Researcher: The target is a bacterial GNAT family acetyltransferase.

Target sequence: MKIRPFQLPDQKSVVDLWIKCGLVVSHNNPILDIERKMMVNPEWFLVGEIDGDVIATCMAGFEGHRGWINYLAVRPDLQGHGFGKMIMERVEVMLKAVGCPKINLQIRSTNQIVISFYESLGYRQDPVVSMGKRLIPDNPCPDEQGGAPEPLASV

Starting nanobody: EVQLVESGGRLVRTGGSLRLSCAASGDTDSIASMGWFRQAPGKEREVVAEILSYSSLTWHADFVKGRFTISRDNAKNTVYLQMNSLKPEDTAVYYCAAYTYRNYEYQALHWGQGTQVTVSS

Folding the sequences together gives this model.
């Protein structure tokens, strides 16, 4: 798998991948998430490709205190083959090189597969509460469904 | 639904300049990005340049970098391709494209009918 920064021609393929991974639900907008990330360290927005096909993503950041991971995805038919590990190892090297001391991330409490994945990479649960506040609505469509919360990664 | 109408393709001399236009109409609020592609005779269609709808961030292919510039009208529904230092290998049909996204159940790629650019020696 070749790992490289995201480029604009990747946009549709990346969104297709995120939809197939269930990372896009009625209350988030991946187009806006990409637009915002392209303004903030876009060199840390990574794609993994095999033969020109985008098969993995990772959106990494460093806000000056902690590293953060969002949109970690591996194409469903290629999950469980170590591609998530490969892209995370690249992210860890990049963030360490800029002096990032610790990476934080969020996982839905019911997603045991993703919890076990990160634990296998040496991540541990912190004894904290996660809190969020919506400042700007993402969804241009009023059709919101009260389904299950979006997963935050798919590996 | 989105309709795309290209204009501006014509015959120009090597070293000349040309500006292509693409007007979008219909469901333009769903457009996530617009771009220019080209197809020369006997070749596959290739991406030339793209522009994001919200930030106006642009991307250009290496083979046109420094010569072509994608831009958008302040009215947001028209995209341009300024083509400078034209070469015979730039001869192609140029297509406007729009990527539309509404939600996780709907996205599509839309194409214009194309405009012919011919660069003479």
């Amino acid at each position: 798998m070749k790992i490289r920064p995201f480029q604009l021609p990747d946009q549709k393929s990346v969104v297709d991948l995120w939809i197939k991974c269930g990372l896009v639900v009625s209350h988030n907008n991946p187009i806006l998430d990409i637009e915002r990330k392209m303004m903030v360290n876009p060199e840390w927005f990574l794609v993994g490709e095999i033969d020109g096909d985008v098969i993995a993503t990772c959106m990494a950041g460093f806000e000056g205190h902690r590293g953060w991971i969002n949109y970690l995805a591996v194409r469903p038919d290629l999950q469980g083959h170590g591609f998530g590990k490969m892209i995370m190892e690249r992210v860890e090297v990049m963030l360490k090189a800029v002096g990032c001391p610790k990476i934080n991330l969020q996982i839905r409490s019911t997603n045991q597969i993703v919890i076990s994945f990160y634990e296998s990479l040496g991540y541990r649960q912190d004894p904290v509460v996660s809190m969020g506040k919506r400042l700007i609505p993402d969804n241009p469509c009023p059709d919101e469904q009260g389904g299950a919360p979006e997963p935050l990664a798919s590996v | 639904e989105v309709q795309l109408v290209e204009s501006g393709g014509r015959l120009v001399r090597t070293g000349g300049s040309l500006r292509l236009s693409c007007a979008a109409s219909g469901d333009t609020d769903s457009i996530a990005s617009m771009g220019w592609f080209r197809q020369a005779p006997g070749k596959e269609r290739e991406v030339v340049a793209e522009i994001l709808s919200y930030s106006s961030l642009t991307w250009h292919a290496d083979f046109v970098k420094g010569r072509f510039t994608i831009s958008r009208d302040n009215a947001k529904n028209t995209v341009y391709l300024q083509m400078n230092s034209l070469k015979p290998e730039d001869t192609a049909v140029y297509y406007c494209a729009a990527y539309t996204y509404r939600n996780y159940e709907y996205q599509a790629l839309h194409w214009g009918q194309g405009t012919q650019v011919t660069v003479s020696s």

Modeller: The structures and binding outcomes here are all predictions, with no measured affinities behind them.

Researcher: Numbering each chain sequentially, the first swap is A32S in the binder's CDR1, where alanine rests against target I31. What happens?

Modeller: The mutant ranks far worse, and the calculation cannot place it reliably on the target. Serine adds only a hydroxyl, but that polar group probably sits poorly against a hydrocarbon side chain. Alanine stays.

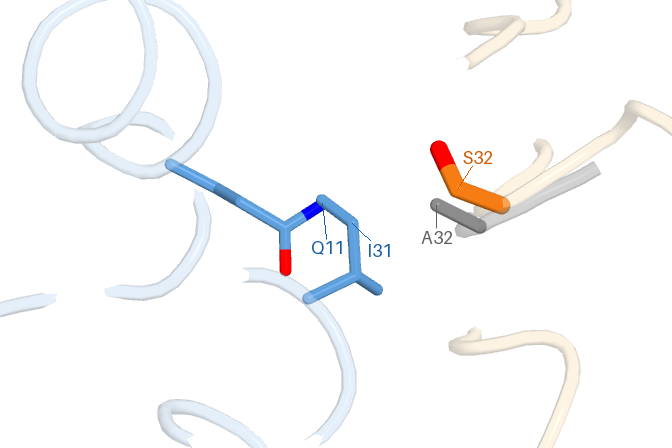
A32S beside target Q11 and I31, with the old side chain in gray, the new one in orange and target residues in blue. Throughout, dashed lines are the polar contacts of just the one model drawn; only those that persist from model to model count as bonds in the text.

Researcher: In CDR2, S55 hydrogen-bonds to target E35 through both its backbone and its side chain. What about S55N?

Modeller: The predicted effect is strongly negative, and no trustworthy pose emerges. Asparagine can also donate hydrogen bonds, but its longer reach may prevent side chain and backbone from meeting the same carboxylate together.

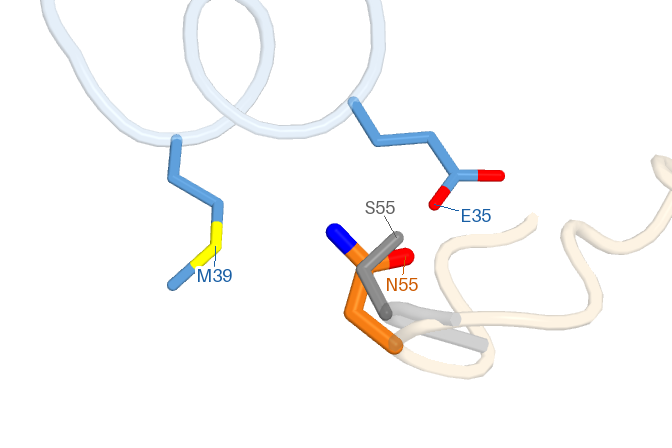
S55N with target E35 and M39.

Researcher: L57, also in CDR2, lies against target M38. How does L57I fare?

Modeller: It ranks better and becomes the best design so far. Isoleucine keeps the contact with target M38, which binder L52 now reaches too, while binder Y54 loses touch with target I31. Moving the branch closer to the backbone may let the loop fit more snugly around the methionine.

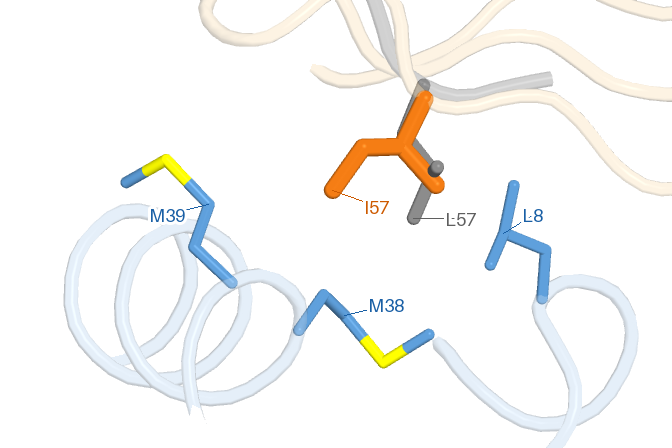
L57I with target L8, M38 and M39.

Researcher: I51 in CDR2 only grazes target L8. What does I51W do?

Modeller: The calculation heavily disfavors it and finds no dependable binding position. This residue usually points into a nanobody's core, so the bulky indole may distort the base of CDR2. Isoleucine is kept.

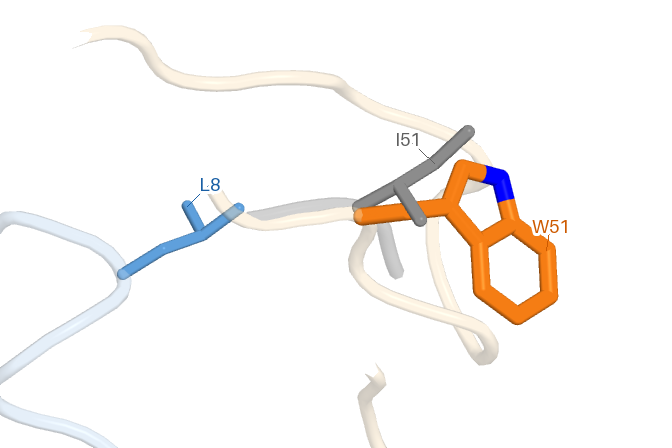
I51W near target L8, with the mutant superimposed on the earlier design's pose.

Researcher: In CDR3, Y99 contacts target Q11, K12 and I31. How does Y99Q compare?

Modeller: It ranks far worse than the best design so far, with no convincing complex. Glutamine remains polar but lacks the broad, flat ring, which probably fills the space between these helical target residues.

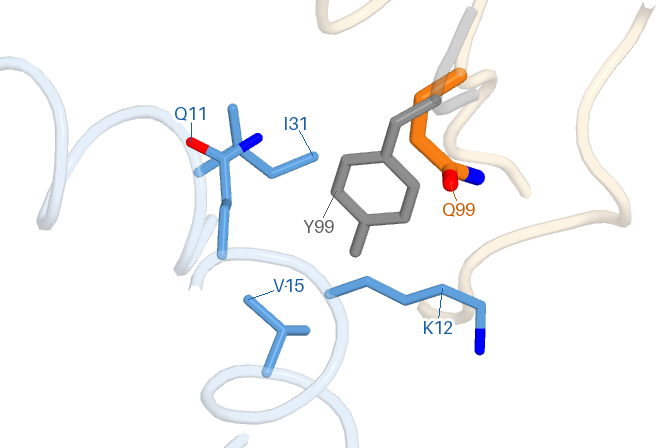
Y99Q among target Q11, K12, V15 and I31.

Researcher: The next mutant combines A32L, W59R and Y104K. Beforehand, A32 touches target I31, W59 in CDR2 covers target Q7, L8 and P9, and Y104 in CDR3 meets the target loop at V24, V25 and S26. What is the result?

Modeller: The predicted effect is large and negative, and the binder's placement becomes uncertain. Leucine might crowd a small space, while arginine and lysine bring charge to largely nonpolar contacts. The swaps come together, so none can be singled out, and none is retained.

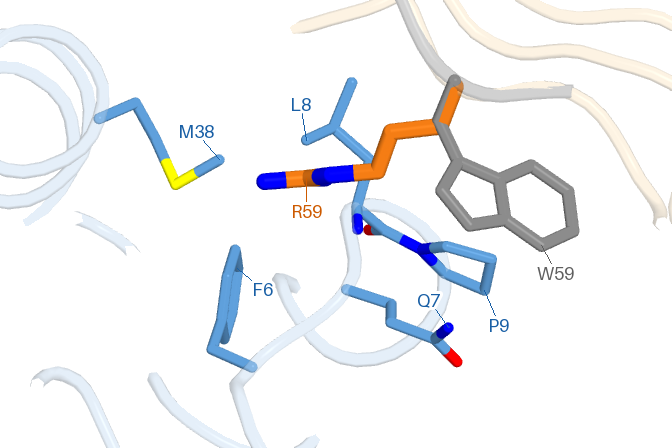
W59R with target F6, Q7, L8, P9 and M38, with the mutant superimposed on the earlier design's pose.

Researcher: Binder I57 sits against target M38. What comes of I57N?

Modeller: This mutant is strongly disfavored and has no reliable pose. Asparagine is not much smaller, but its amide is a poor partner for methionine. Since leucine and isoleucine both make the contact, the position appears to need a hydrophobic side chain.

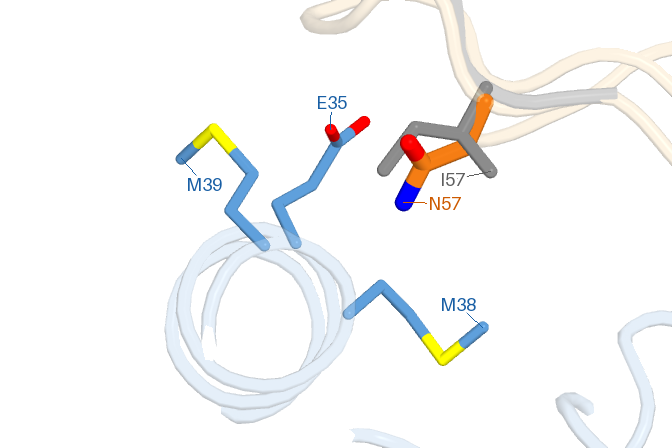
I57N with target E35, M38 and M39, with the mutant overlaid on the earlier design's pose.

Researcher: What about L52R, S53H and Y99Q together? In CDR2, L52 touches target L8, E35 and M38, and the S53 backbone hydrogen-bonds to target E35. Binder Y99 meets target Q11, K12 and I31.

Modeller: The combination ranks far worse and is set aside. The binder is modelled in a different pose: its R52 contacts target Q79 and I113 and hydrogen-bonds to the former, its Q99 hydrogen-bonds to target T110, and its H53 has no consistent partner. Y99Q is already very unfavorable alone, so the share of the CDR2 swaps is unclear.

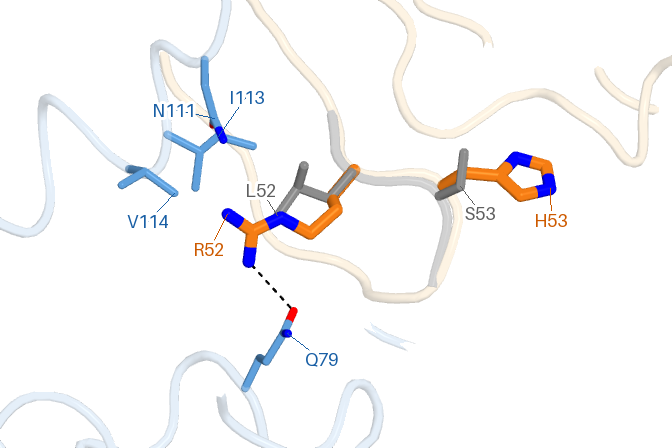
L52R and S53H with target Q79, N111, I113 and V114, with the earlier binder superimposed on the mutant's pose.

Researcher: Y54 in CDR2 leans on target L32 and E35, and its backbone hydrogen-bonds to that glutamate. How does Y54L do?

Modeller: The calculation favors it, so L54 joins I57 in the best design so far. Leucine keeps both interactions with target E35 but no longer reaches target L32. The contacts do not explain the gain, though they suggest that the ring is dispensable here.

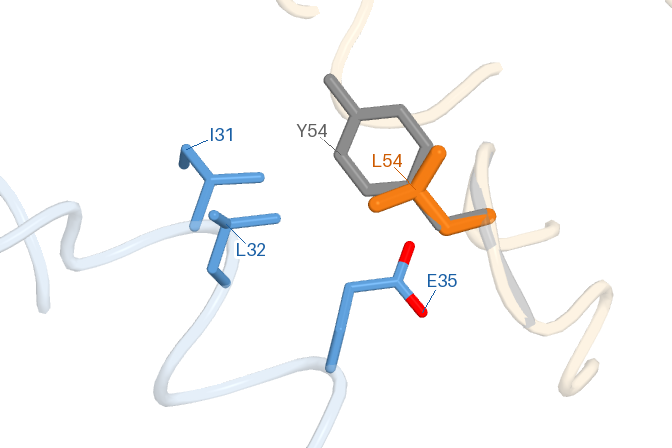
Y54L with target I31, L32 and E35.

Researcher: Binder S55 still holds target E35 by backbone and hydroxyl. And S55P?

Modeller: It ranks much worse, and no credible binding arrangement is found. Proline has neither a backbone NH nor a hydroxyl, and it restricts the loop's shape. Taken with S55N, this suggests that the glutamate needs serine's closely spaced donors.

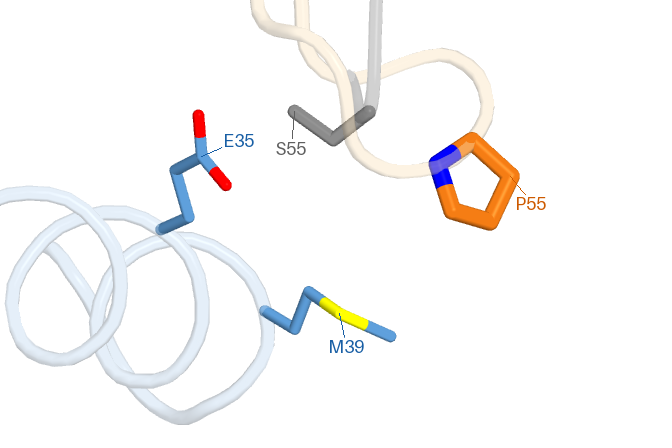
S55P beside target E35 and M39.

Researcher: What does Y99W do, where the binder's tyrosine lies against target Q11, K12 and I31?

Modeller: The predicted effect is sharply negative. Tryptophan keeps those partners and adds target V15, but binder L109 loses its contact with target K12. The larger ring may disturb the surrounding CDR3 packing, so touching more of the target need not mean fitting it better.

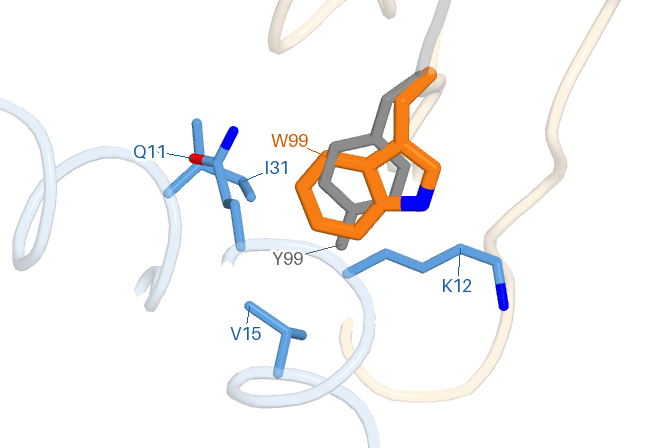
Y99W among target Q11, K12, V15 and I31.

Researcher: In the best design so far, Q107 of CDR3 just brushes target K12, V15, D16 and I19. How does Q107Y rank?

Modeller: It ranks worse, so glutamine stays. The tyrosine settles against target Q11 and K12 and hydrogen-bonds to the latter's backbone, while binder L109 again loses that lysine. The ring may win its contacts at the expense of existing packing.

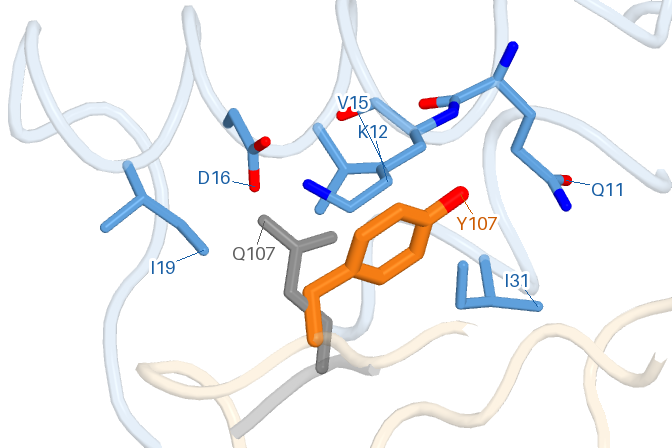
Q107Y with target Q11, K12, V15, D16, I19 and I31.

Researcher: Y101 in CDR3 rests on target V15, P30 and I31. What follows from Y101V?

Modeller: The calculation strongly disfavors it and leaves the pose unresolved. Valine is hydrophobic like this patch, but probably too short to span it as the ring does.

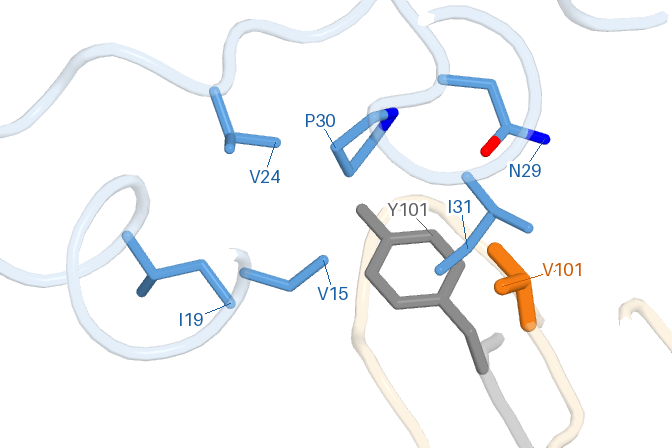
Y101V with target V15, I19, V24, N29, P30 and I31.

Researcher: And Y99S, at the binder's contact with target Q11, K12 and I31?

Modeller: That mutant ranks far worse and cannot be positioned with confidence. Serine offers a hydroxyl without tyrosine's reach or surface, likely leaving a gap.

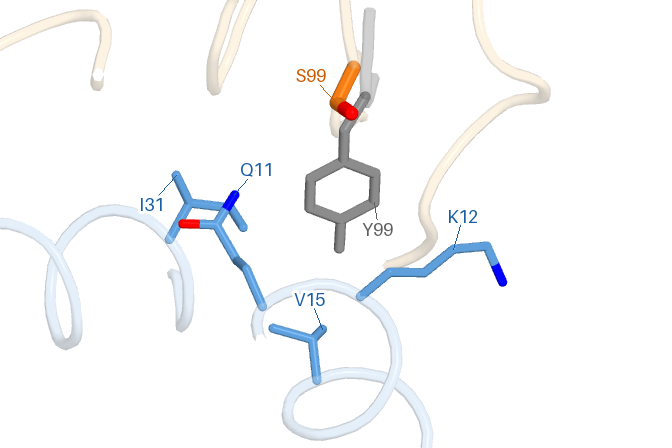
Y99S with target Q11, K12, V15 and I31.

Researcher: Another mutant carries L54I, Y104T and Q107G. Going in, binder L54 touches target E35 and bonds to it through the backbone, Y104 lies on target V25 and S26, and Q107 lightly contacts target K12, V15, D16 and I19. How does it compare?

Modeller: The predicted effect is positive, and all three swaps enter the best design so far. Binder I54 preserves the interactions with target E35, T104 meets target V24 and V25, and G107 only skims target K12 and D16. The unchanged binder Y106 now nestles against target D16, I19 and K20. Smaller neighbors may give that ring room to reach the helix, but no swap is tested alone, so the credit belongs to the set.

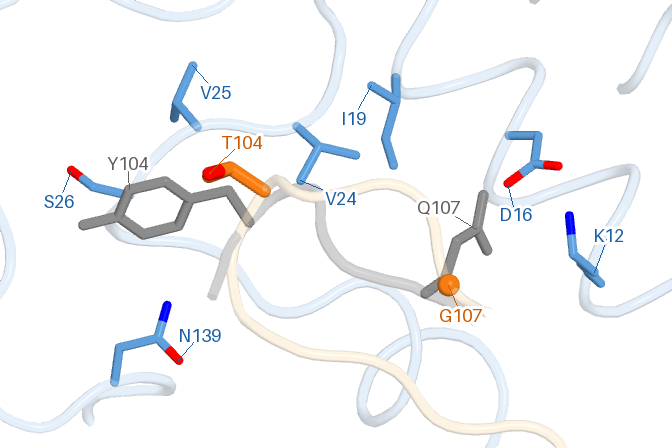
Y104T and Q107G with target K12, D16, I19, V24, V25, S26 and N139.

Researcher: Now take S33K, Y99W and Y106N. S33 in CDR1 hydrogen-bonds to target Q11, binder Y99 contacts target Q11, K12 and I31, and binder Y106 covers target D16, I19 and K20. What is predicted?

Modeller: The mutant is heavily disfavored, with no well-defined complex. Lysine may be too long for serine's hydrogen bond, and asparagine gives up a ring's packing surface. However, Y99W alone ranks far worse in an earlier design, so neither explanation is established.

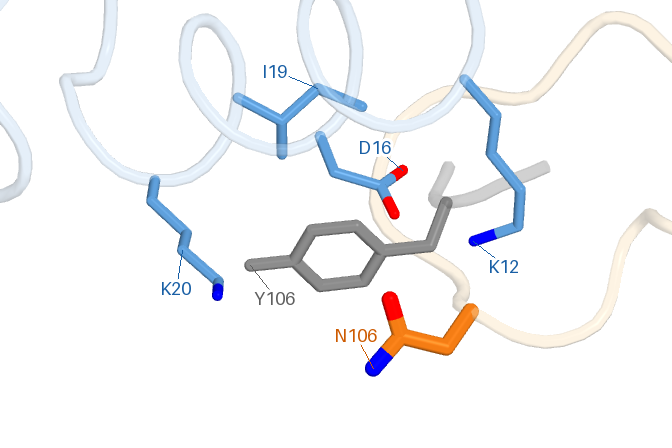
Y106N with target K12, D16, I19 and K20, with the mutant overlaid on the earlier design's pose.

Researcher: Binder Y99 remains against target Q11, K12 and I31. What about Y99V?

Modeller: It ranks much worse, and its placement is unreliable. Hydrophobicity alone seems insufficient. With glutamine, serine and tryptophan also disfavored, the site probably selects for tyrosine's particular size and shape.

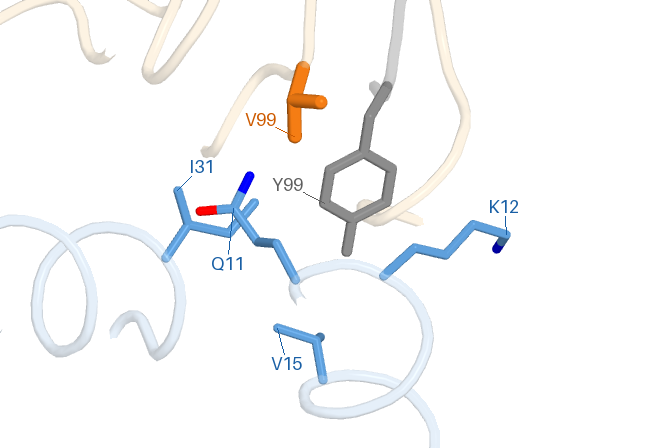
Y99V beside target Q11, K12, V15 and I31.

Researcher: Which design is best overall?

Modeller: The one carrying Y54I, L57I, Y104T and Q107G relative to the start. It ranks far better than the starting nanobody, and its interface is predicted with confidence.

Final sequence: EVQLVESGGRLVRTGGSLRLSCAASGDTDSIASMGWFRQAPGKEREVVAEILSISSITWHADFVKGRFTISRDNAKNTVYLQMNSLKPEDTAVYYCAAYTYRNTEYGALHWGQGTQVTVSS

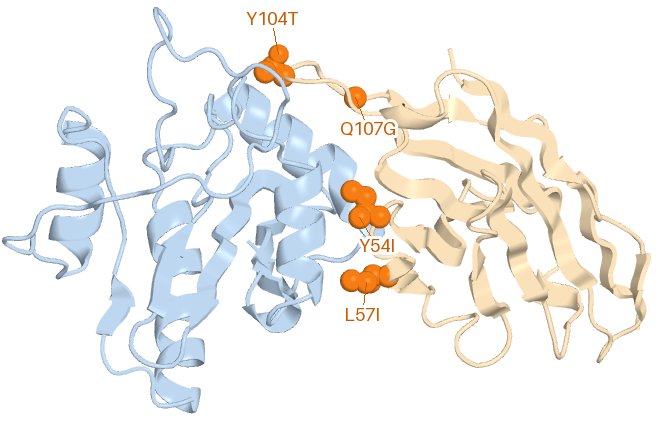
The whole final complex, with the target in pale blue, the binder in pale orange and the side chains that differ from the start as orange spheres.

Researcher: So what does this target want from a binder?

Modeller: The predictions favor a CDR2 that cradles target E35 with the backbone of positions 53 to 55 and the hydroxyl of S55, with an aliphatic residue at 54. Beside it they favor nonpolar side chains: binder L52 and I57 against target M38, and binder W59 over target Q7, L8 and P9.

Around target I31, they favor a small nonpolar residue at binder position 32 and tyrosines at 99 and 101, with binder S33 hydrogen-bonding to target Q11. Further along CDR3, the best combination has the compact T104 on target V24 and V25, glycine at 107, and Y106 against target D16, I19 and K20. Binder L109 rests on target K12.

They disfavor polar swaps at binder positions 32 and 57, asparagine or proline at 55, bulky rings at 51 and 107, valine at 101, and every replacement tried at 99, whether larger or smaller.